Editing a minibinder against glutaredoxin

The target is a glutaredoxin, or possibly one domain of it, from a family of small thiol redox proteins. The binder is a 67-residue minibinder.

Target sequence: MPKVILLYASWCHNCPKAEKIWRDLKEEHEFEYEEVDVESEEGQKIAQEYSVMAVPTTVIDGEVAFIGIPSKDEALESIK

Starting binder: GPPGGGWTREEWFAYNLIRLARLTGERDPEKVAREYLEIAKDQISEEEAIRLARRVLREYFRRAAAQ

The predicted pose of the binder on its target:
Amino acid sequence: MPKVILLYASWCHNCPKAEKIWRDLKEEHEFEYEEVDVESEEGQKIAQEYSVMAVPTTVIDGEVAFIGIPSKDEALESIK
Amino acid sequence: GPPGGGWTREEWFAYNLIRLARLTGERDPEKVAREYLEIAKDQISEEEAIRLARRVLREYFRRAAAQ
């Protein structure tokens, strides 16, 4: 089962769009899903560990999968 | 200060500009800012990125040279 982490920030205007894509997919598919604020301690550690430089960014199973807003089709394919 | 606290928005961009400069070896702040905008253009304006890069990278390289 894939683990999806969406890194976001409160000042990030495009982050709600990525959140909607992942939340909609979570309603229909089984995967682990977390939304993590880059301004938190946890978010800082994740961003440093995986060299994340922008939000929104999606990390799947410890690898950066998407920088920016993914398409629904690409997001769905990444969790199969 | 507080242990391992979060980043403010400016600290997030400053950290990423410094990290990009280190990864690419680029020392010119405007070039680093423009490289960063390829990653984060929807997050920060070009004017803000260049202004921030000039401030933080010149200080960063100054401190690195003094060691």
């Amino acid at each position: 089962m894939p683990k999806v982490i969406l890194l976001y920030a409160s000042w990030c205007h495009n982050c709600p769009k990525a959140e909607k894509i992942w939340r909609d997919l979570k309603e229909e598919h089984e995967f682990e899903y977390e939304e993590v604020d880059v301004e938190s301690e946890e978010g800082q550690k994740i961003a440093q560990e995986y060299s994340v430089m922008a939000v929104p960014t999606t990390v799947i199973d410890g690898e950066v999968a998407f920088i920016g807003i993914p398409s629904k089709d690409e997001a769905l394919e990444s969790i199969k | 200060g507080p242990p391992g606290g979060g980043w403010t928005r400016e600290e997030w961009f400053a950290y990423n500009l410094i990290r990009l400069a280190r990864l690419t070896g680029e020392r010119d702040p405007e070039k680093v800012a423009r490289e960063y905008l390829e990653i984060a253009k929807d997050q920060i304006s070009e004017e803000e990125a260049i202004r921030l890069a000039r401030r933080v990278l010149r200080e960063y390289f100054r401190r690195a040279a003094a060691q």

The site spans three stretches of the target: Trp11 to Asn14, an acidic stretch from Asp37 to Gln48, and a largely nonpolar loop from Ser51 to Val55. All structures and outcomes here are computed, and none was measured. Each trial edits the incumbent, the best design so far.

Does D42E strengthen or weaken the modelled complex?

Result: It does neither, and the starting design remains the incumbent. Asp42, in the binder's second helix, only grazes target Asn14. The longer glutamate hydrogen-bonds to it, apparently to little benefit.

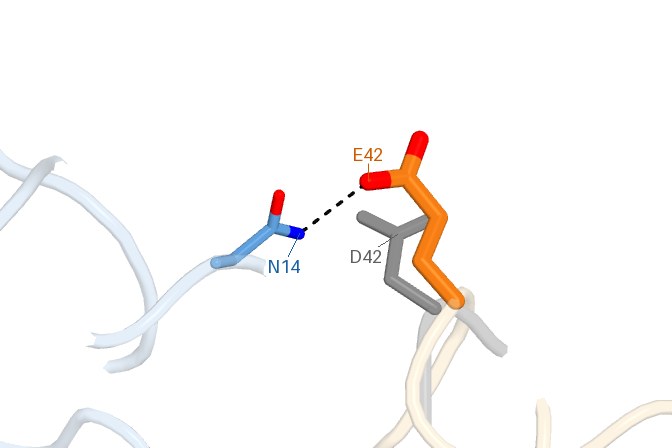
D42E beside target Asn14, with the old side chain gray, the new one orange and target residues blue. Each close-up shows one of several predicted models, with close polar atoms joined by dashes; the text goes by what most predictions agree on, which may be fewer bonds.

What does W7I mean for predicted target engagement?

Result: Engagement is probably stronger, and the edit is kept. In the loop before the binder's first helix, Trp7 rests against target Gln44, Ala47 and Gln48. Ile7 lies against target Glu39 and Gln44, and its backbone hydrogen-bonds to that of Glu39. Binder Arg9 also gains a backbone hydrogen bond to Glu39. The smaller residue may let the loop settle better, outweighing the loss of binder Arg19's bond to target Ala47 and binder Leu20's contact with target Met53.

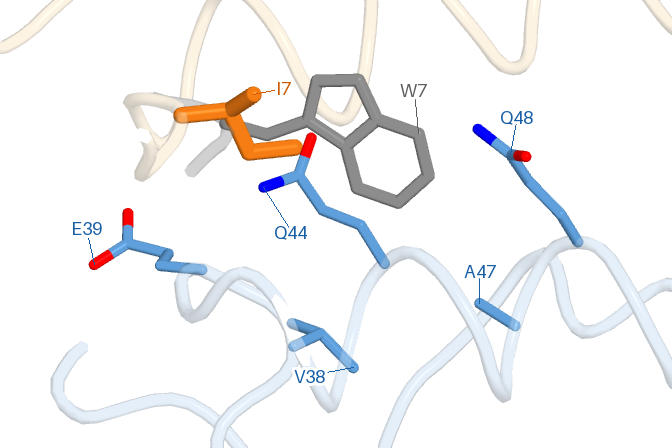
W7I with target Val38, Glu39, Gln44, Ala47 and Gln48.

Is Q43D expected to favour or disfavour binding?

Result: It strongly disfavours predicted binding and is dropped. Gln43, in the binder's second helix, touches target Trp11, Ala54 and Val55 and hydrogen-bonds to the Val55 backbone. Asp43 merely brushes target His13. A short, charged side chain probably suits this nonpolar patch poorly.

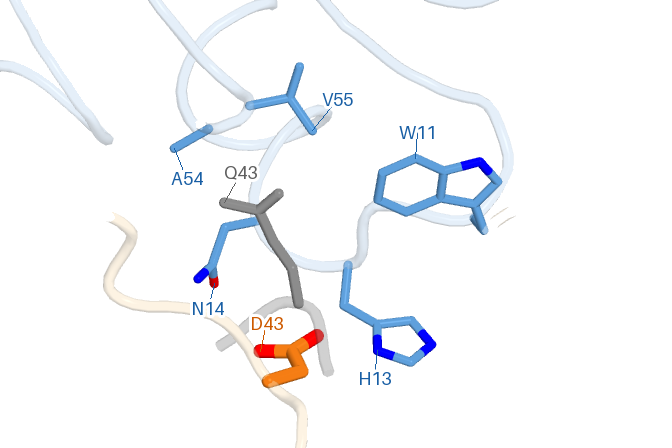
Q43D with target Trp11, His13, Asn14, Ala54 and Val55.

Is it true that Q43L would leave binding unaffected?

Result: No, predicted binding rises, and this becomes the incumbent. Binder Leu43 gives up glutamine's hydrogen bond but still meets target Trp11, Ala54 and Val55, and adds Cys12. Binder Trp12 trades target Ala47 for Val55. Hydrophobic fit seems to matter more here than the polar bond.

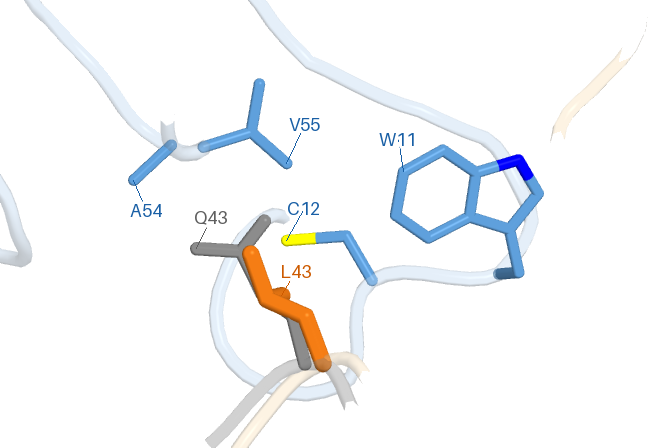
Q43L with target Trp11, Cys12, Ala54 and Val55.

Is F13H predicted to strengthen or weaken binding?

Result: It is predicted to weaken it greatly, so Phe13 stays. Either ring reaches target Trp11 from the binder's first helix, but with histidine, binder Tyr36 loses its hold on target Met53, and binder Trp12 reverts from target Val55 to Ala47. A smaller, more polar ring may seat the binder differently.

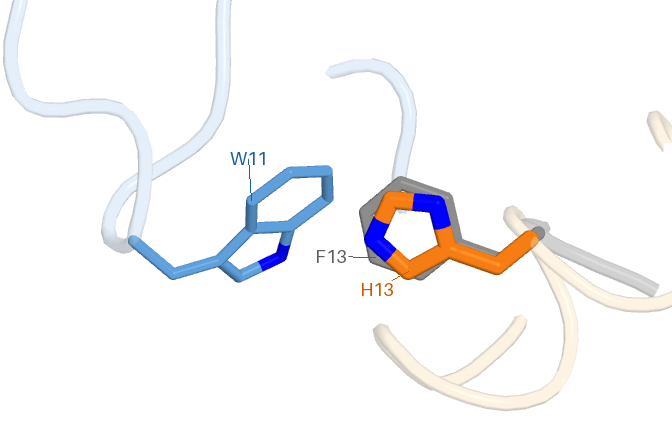
F13H with target Trp11.

Does Y36H strengthen or weaken the modelled complex?

Result: It weakens it greatly and is discarded. Tyr36, in the binder's second helix, lies against target Met53 and hydrogen-bonds to its backbone. Histidine may be too short to do the same, but the variant cannot be placed reliably, so its contacts are unknown.

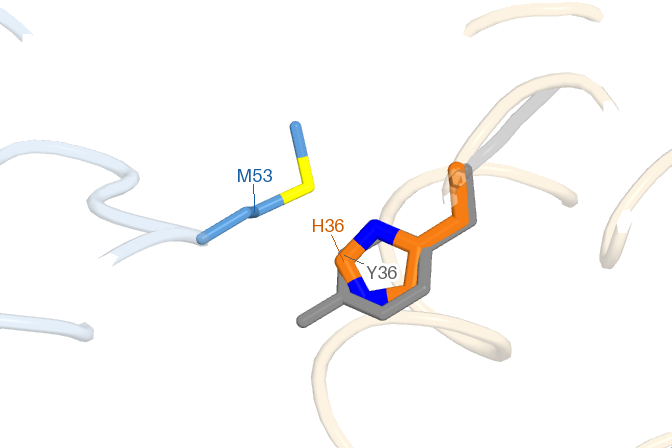
Y36H laid onto the earlier design's pose, with target Met53.

What consequence is predicted for target engagement with D42S?

Result: There is probably no change, and the incumbent stands. Binder Ser42 has no lasting contact, where aspartate skims target Asn14. Together with D42E, this suggests a tolerant position at the edge of the interface.

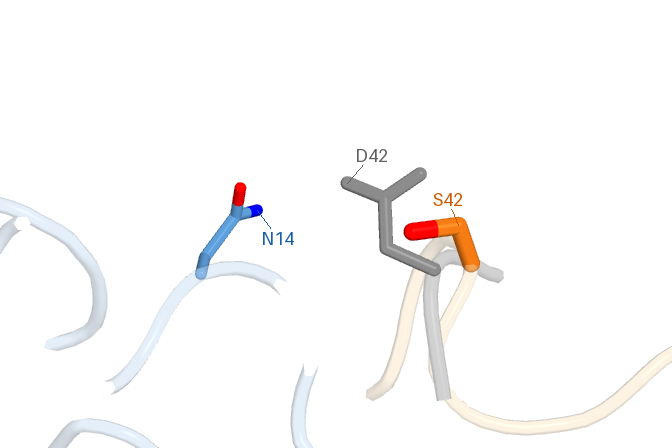
D42S with target Asn14.

Does R9Y favour or disfavour predicted binding?

Result: It strongly disfavours it and is not kept. Arg9, in the binder's first helix, leans on target Trp11 and makes a backbone hydrogen bond to target Glu39. The tyrosine variant has no dependable modelled position, so contacts cannot explain the loss.

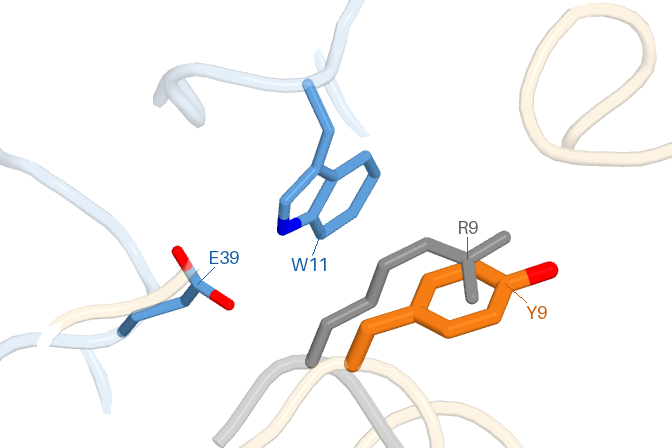
R9Y with target Trp11 and Glu39.

Would R9K leave binding unaffected?

Result: No, predicted binding drops, and Arg9 stays. Lysine preserves the contacts with target Trp11 and Glu39, although binder Leu43 loses touch with target Cys12. Charge alone seems insufficient, and arginine's flat guanidinium group may suit the tryptophan ring better.

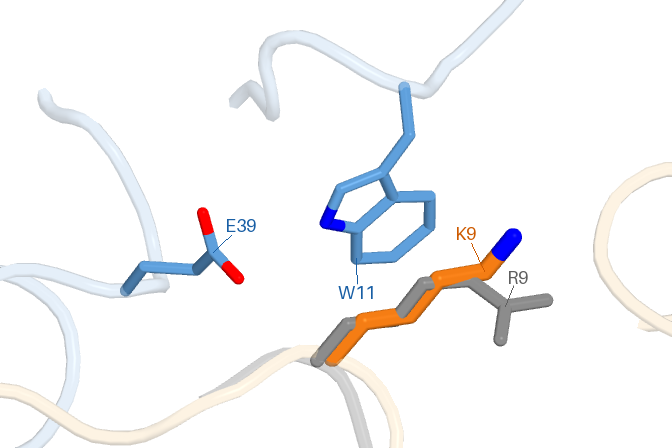
R9K with target Trp11 and Glu39.

Is I7Q predicted to strengthen or weaken binding?

Result: It is predicted to weaken it, so Ile7 remains. Binder Gln7 keeps the backbone bond to target Glu39 and adds a hydrogen bond to target Gln44. Binder Tyr15 picks up target Gln48, while binder Trp12 loses target Val55. The added bond apparently cannot replace a compact, branched nonpolar side chain.

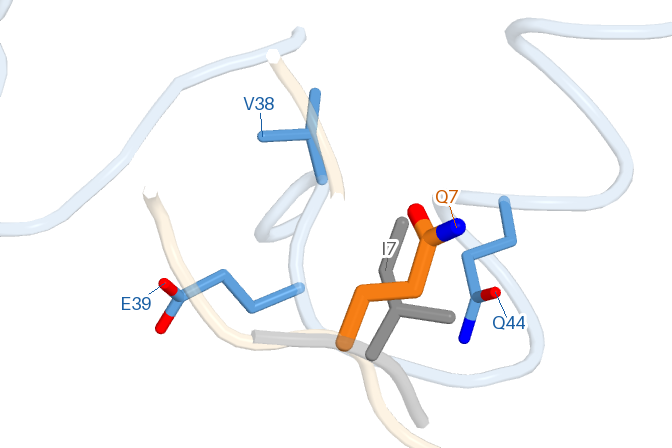
I7Q with target Val38, Glu39 and Gln44.

Does G6R strengthen or weaken the modelled complex?

Result: It strengthens it, and the edit joins the incumbent. Gly6, in the binder's loop, hardly meets target Glu39, Ser40 and Glu41. Arg6 forms salt bridges with target Asp37 and Glu39 and lies along Glu39, which binder Ile7 now touches too. Pairing a long, positive side chain with this acidic patch is the likely benefit.

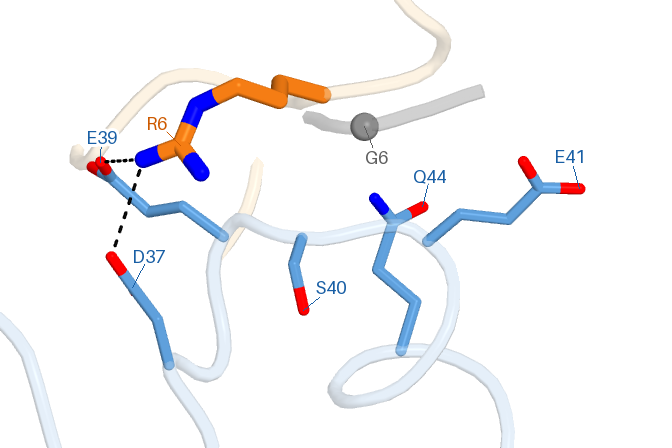
G6R with target Asp37, Glu39, Ser40, Glu41 and Gln44.

What does R9S mean for predicted target engagement?

Result: Engagement is probably much weaker, and the edit is dropped. Binder Ser9 still touches target Trp11 and keeps the backbone bond to target Glu39, so the contacts leave the loss unexplained. Serine's small size and lack of charge may both matter.

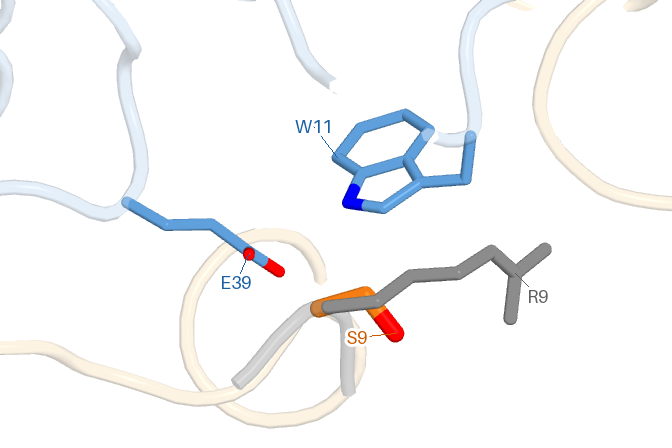
R9S with target Trp11 and Glu39.

Is N16S expected to favour or disfavour binding?

Result: It is expected to do neither, and the incumbent keeps Asn16. Both side chains touch target Met53 from the binder's first helix. With serine, binder Leu20 and Leu23 also reach Met53, with no clear gain.

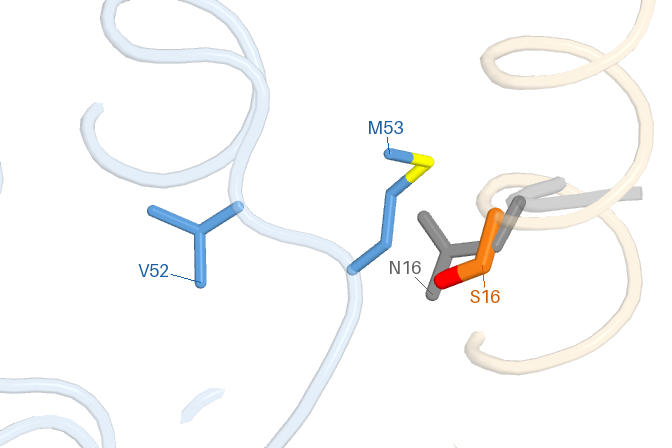
N16S with target Val52 and Met53.

Is it true that R6H would leave binding unaffected?

Result: No, predicted binding falls, and Arg6 is retained. Binder His6 rests against target Glu39 and Ser40 but lacks the salt bridges to Asp37 and Glu39. Histidine is shorter and mostly uncharged, which supports the idea that charge pairing matters here.

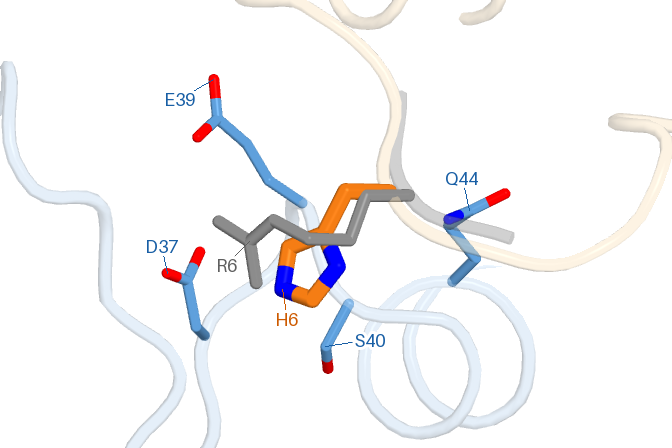
R6H with target Asp37, Glu39, Ser40 and Gln44.

Is F13P predicted to strengthen or weaken binding?

Result: It is predicted to weaken it sharply and is discarded. Binder Pro13 loses phenylalanine's contact with target Trp11, and binder Arg6 loses its salt bridges, though binder Ile39 now meets target Ile67. Proline removes the aromatic ring and may distort the first helix, disturbing the loop before it.

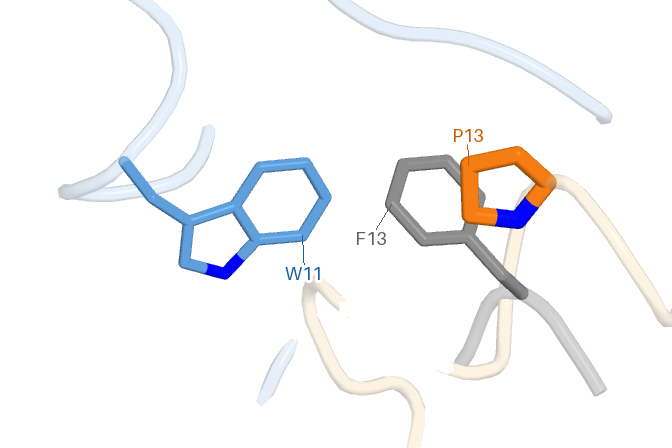
F13P with target Trp11.

Does R9M strengthen or weaken the modelled complex?

Result: It weakens it greatly, and the incumbent stands. Binder Met9 keeps the contacts with target Trp11 and Glu39, so these offer no explanation. Since lysine costs less than any neutral replacement tried, positive charge probably matters, perhaps through attraction to the tryptophan ring or nearby acids.

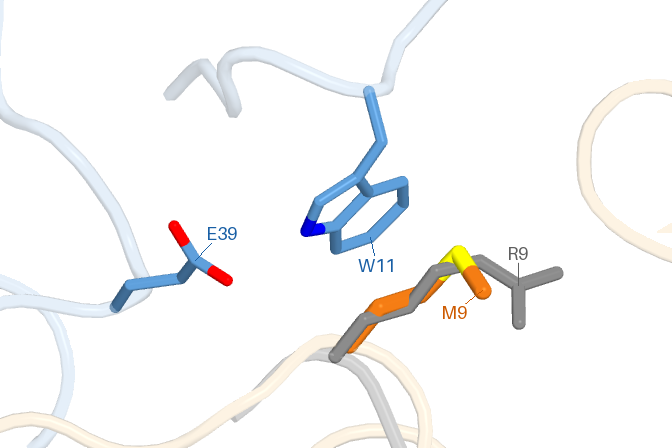
R9M with target Trp11 and Glu39.

The best design overall is G6R+W7I+Q43L. It is predicted to bind far better than the start, and its interface is modelled with confidence.

Final binder: GPPGGRITREEWFAYNLIRLARLTGERDPEKVAREYLEIAKDLISEEEAIRLARRVLREYFRRAAAQ

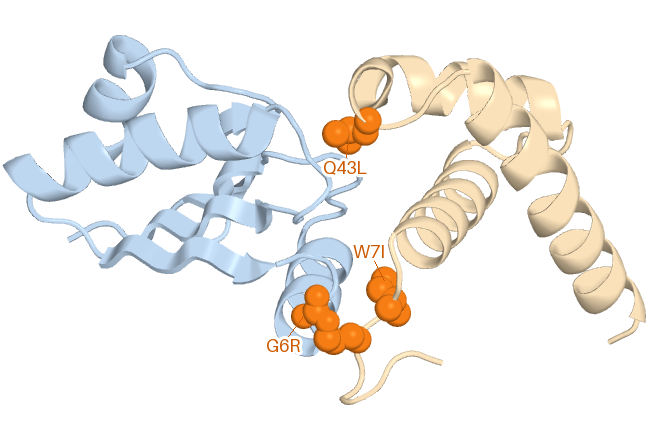
The whole final complex, with the target pale blue, the binder pale orange and side chains that differ from the start as orange spheres.

What does this target want from a binder?

Around target Trp11, Ala54 and Val55, the predictions favour nonpolar cover from binder Leu43 and Phe13, with Arg9 also against Trp11. At the acidic patch of target Asp37 and Glu39, they favour a long, positive binder Arg6 beside a compact, nonpolar Ile7 whose backbone pairs with Glu39. At target Met53, they favour binder Tyr36, which offers both a ring and a hydrogen bond. Binder Trp12, Arg19 and Ile39 also meet the Met53 loop, but no trial tests them.

Binder positions 16 and 42 tolerate the polar replacements tried. The predictions argue against aspartate at binder position 43, histidine at 6, 13 or 36, proline at 13, tryptophan or glutamine at 7, and every tested replacement of Arg9. An extra hydrogen bond does not by itself bring a predicted gain.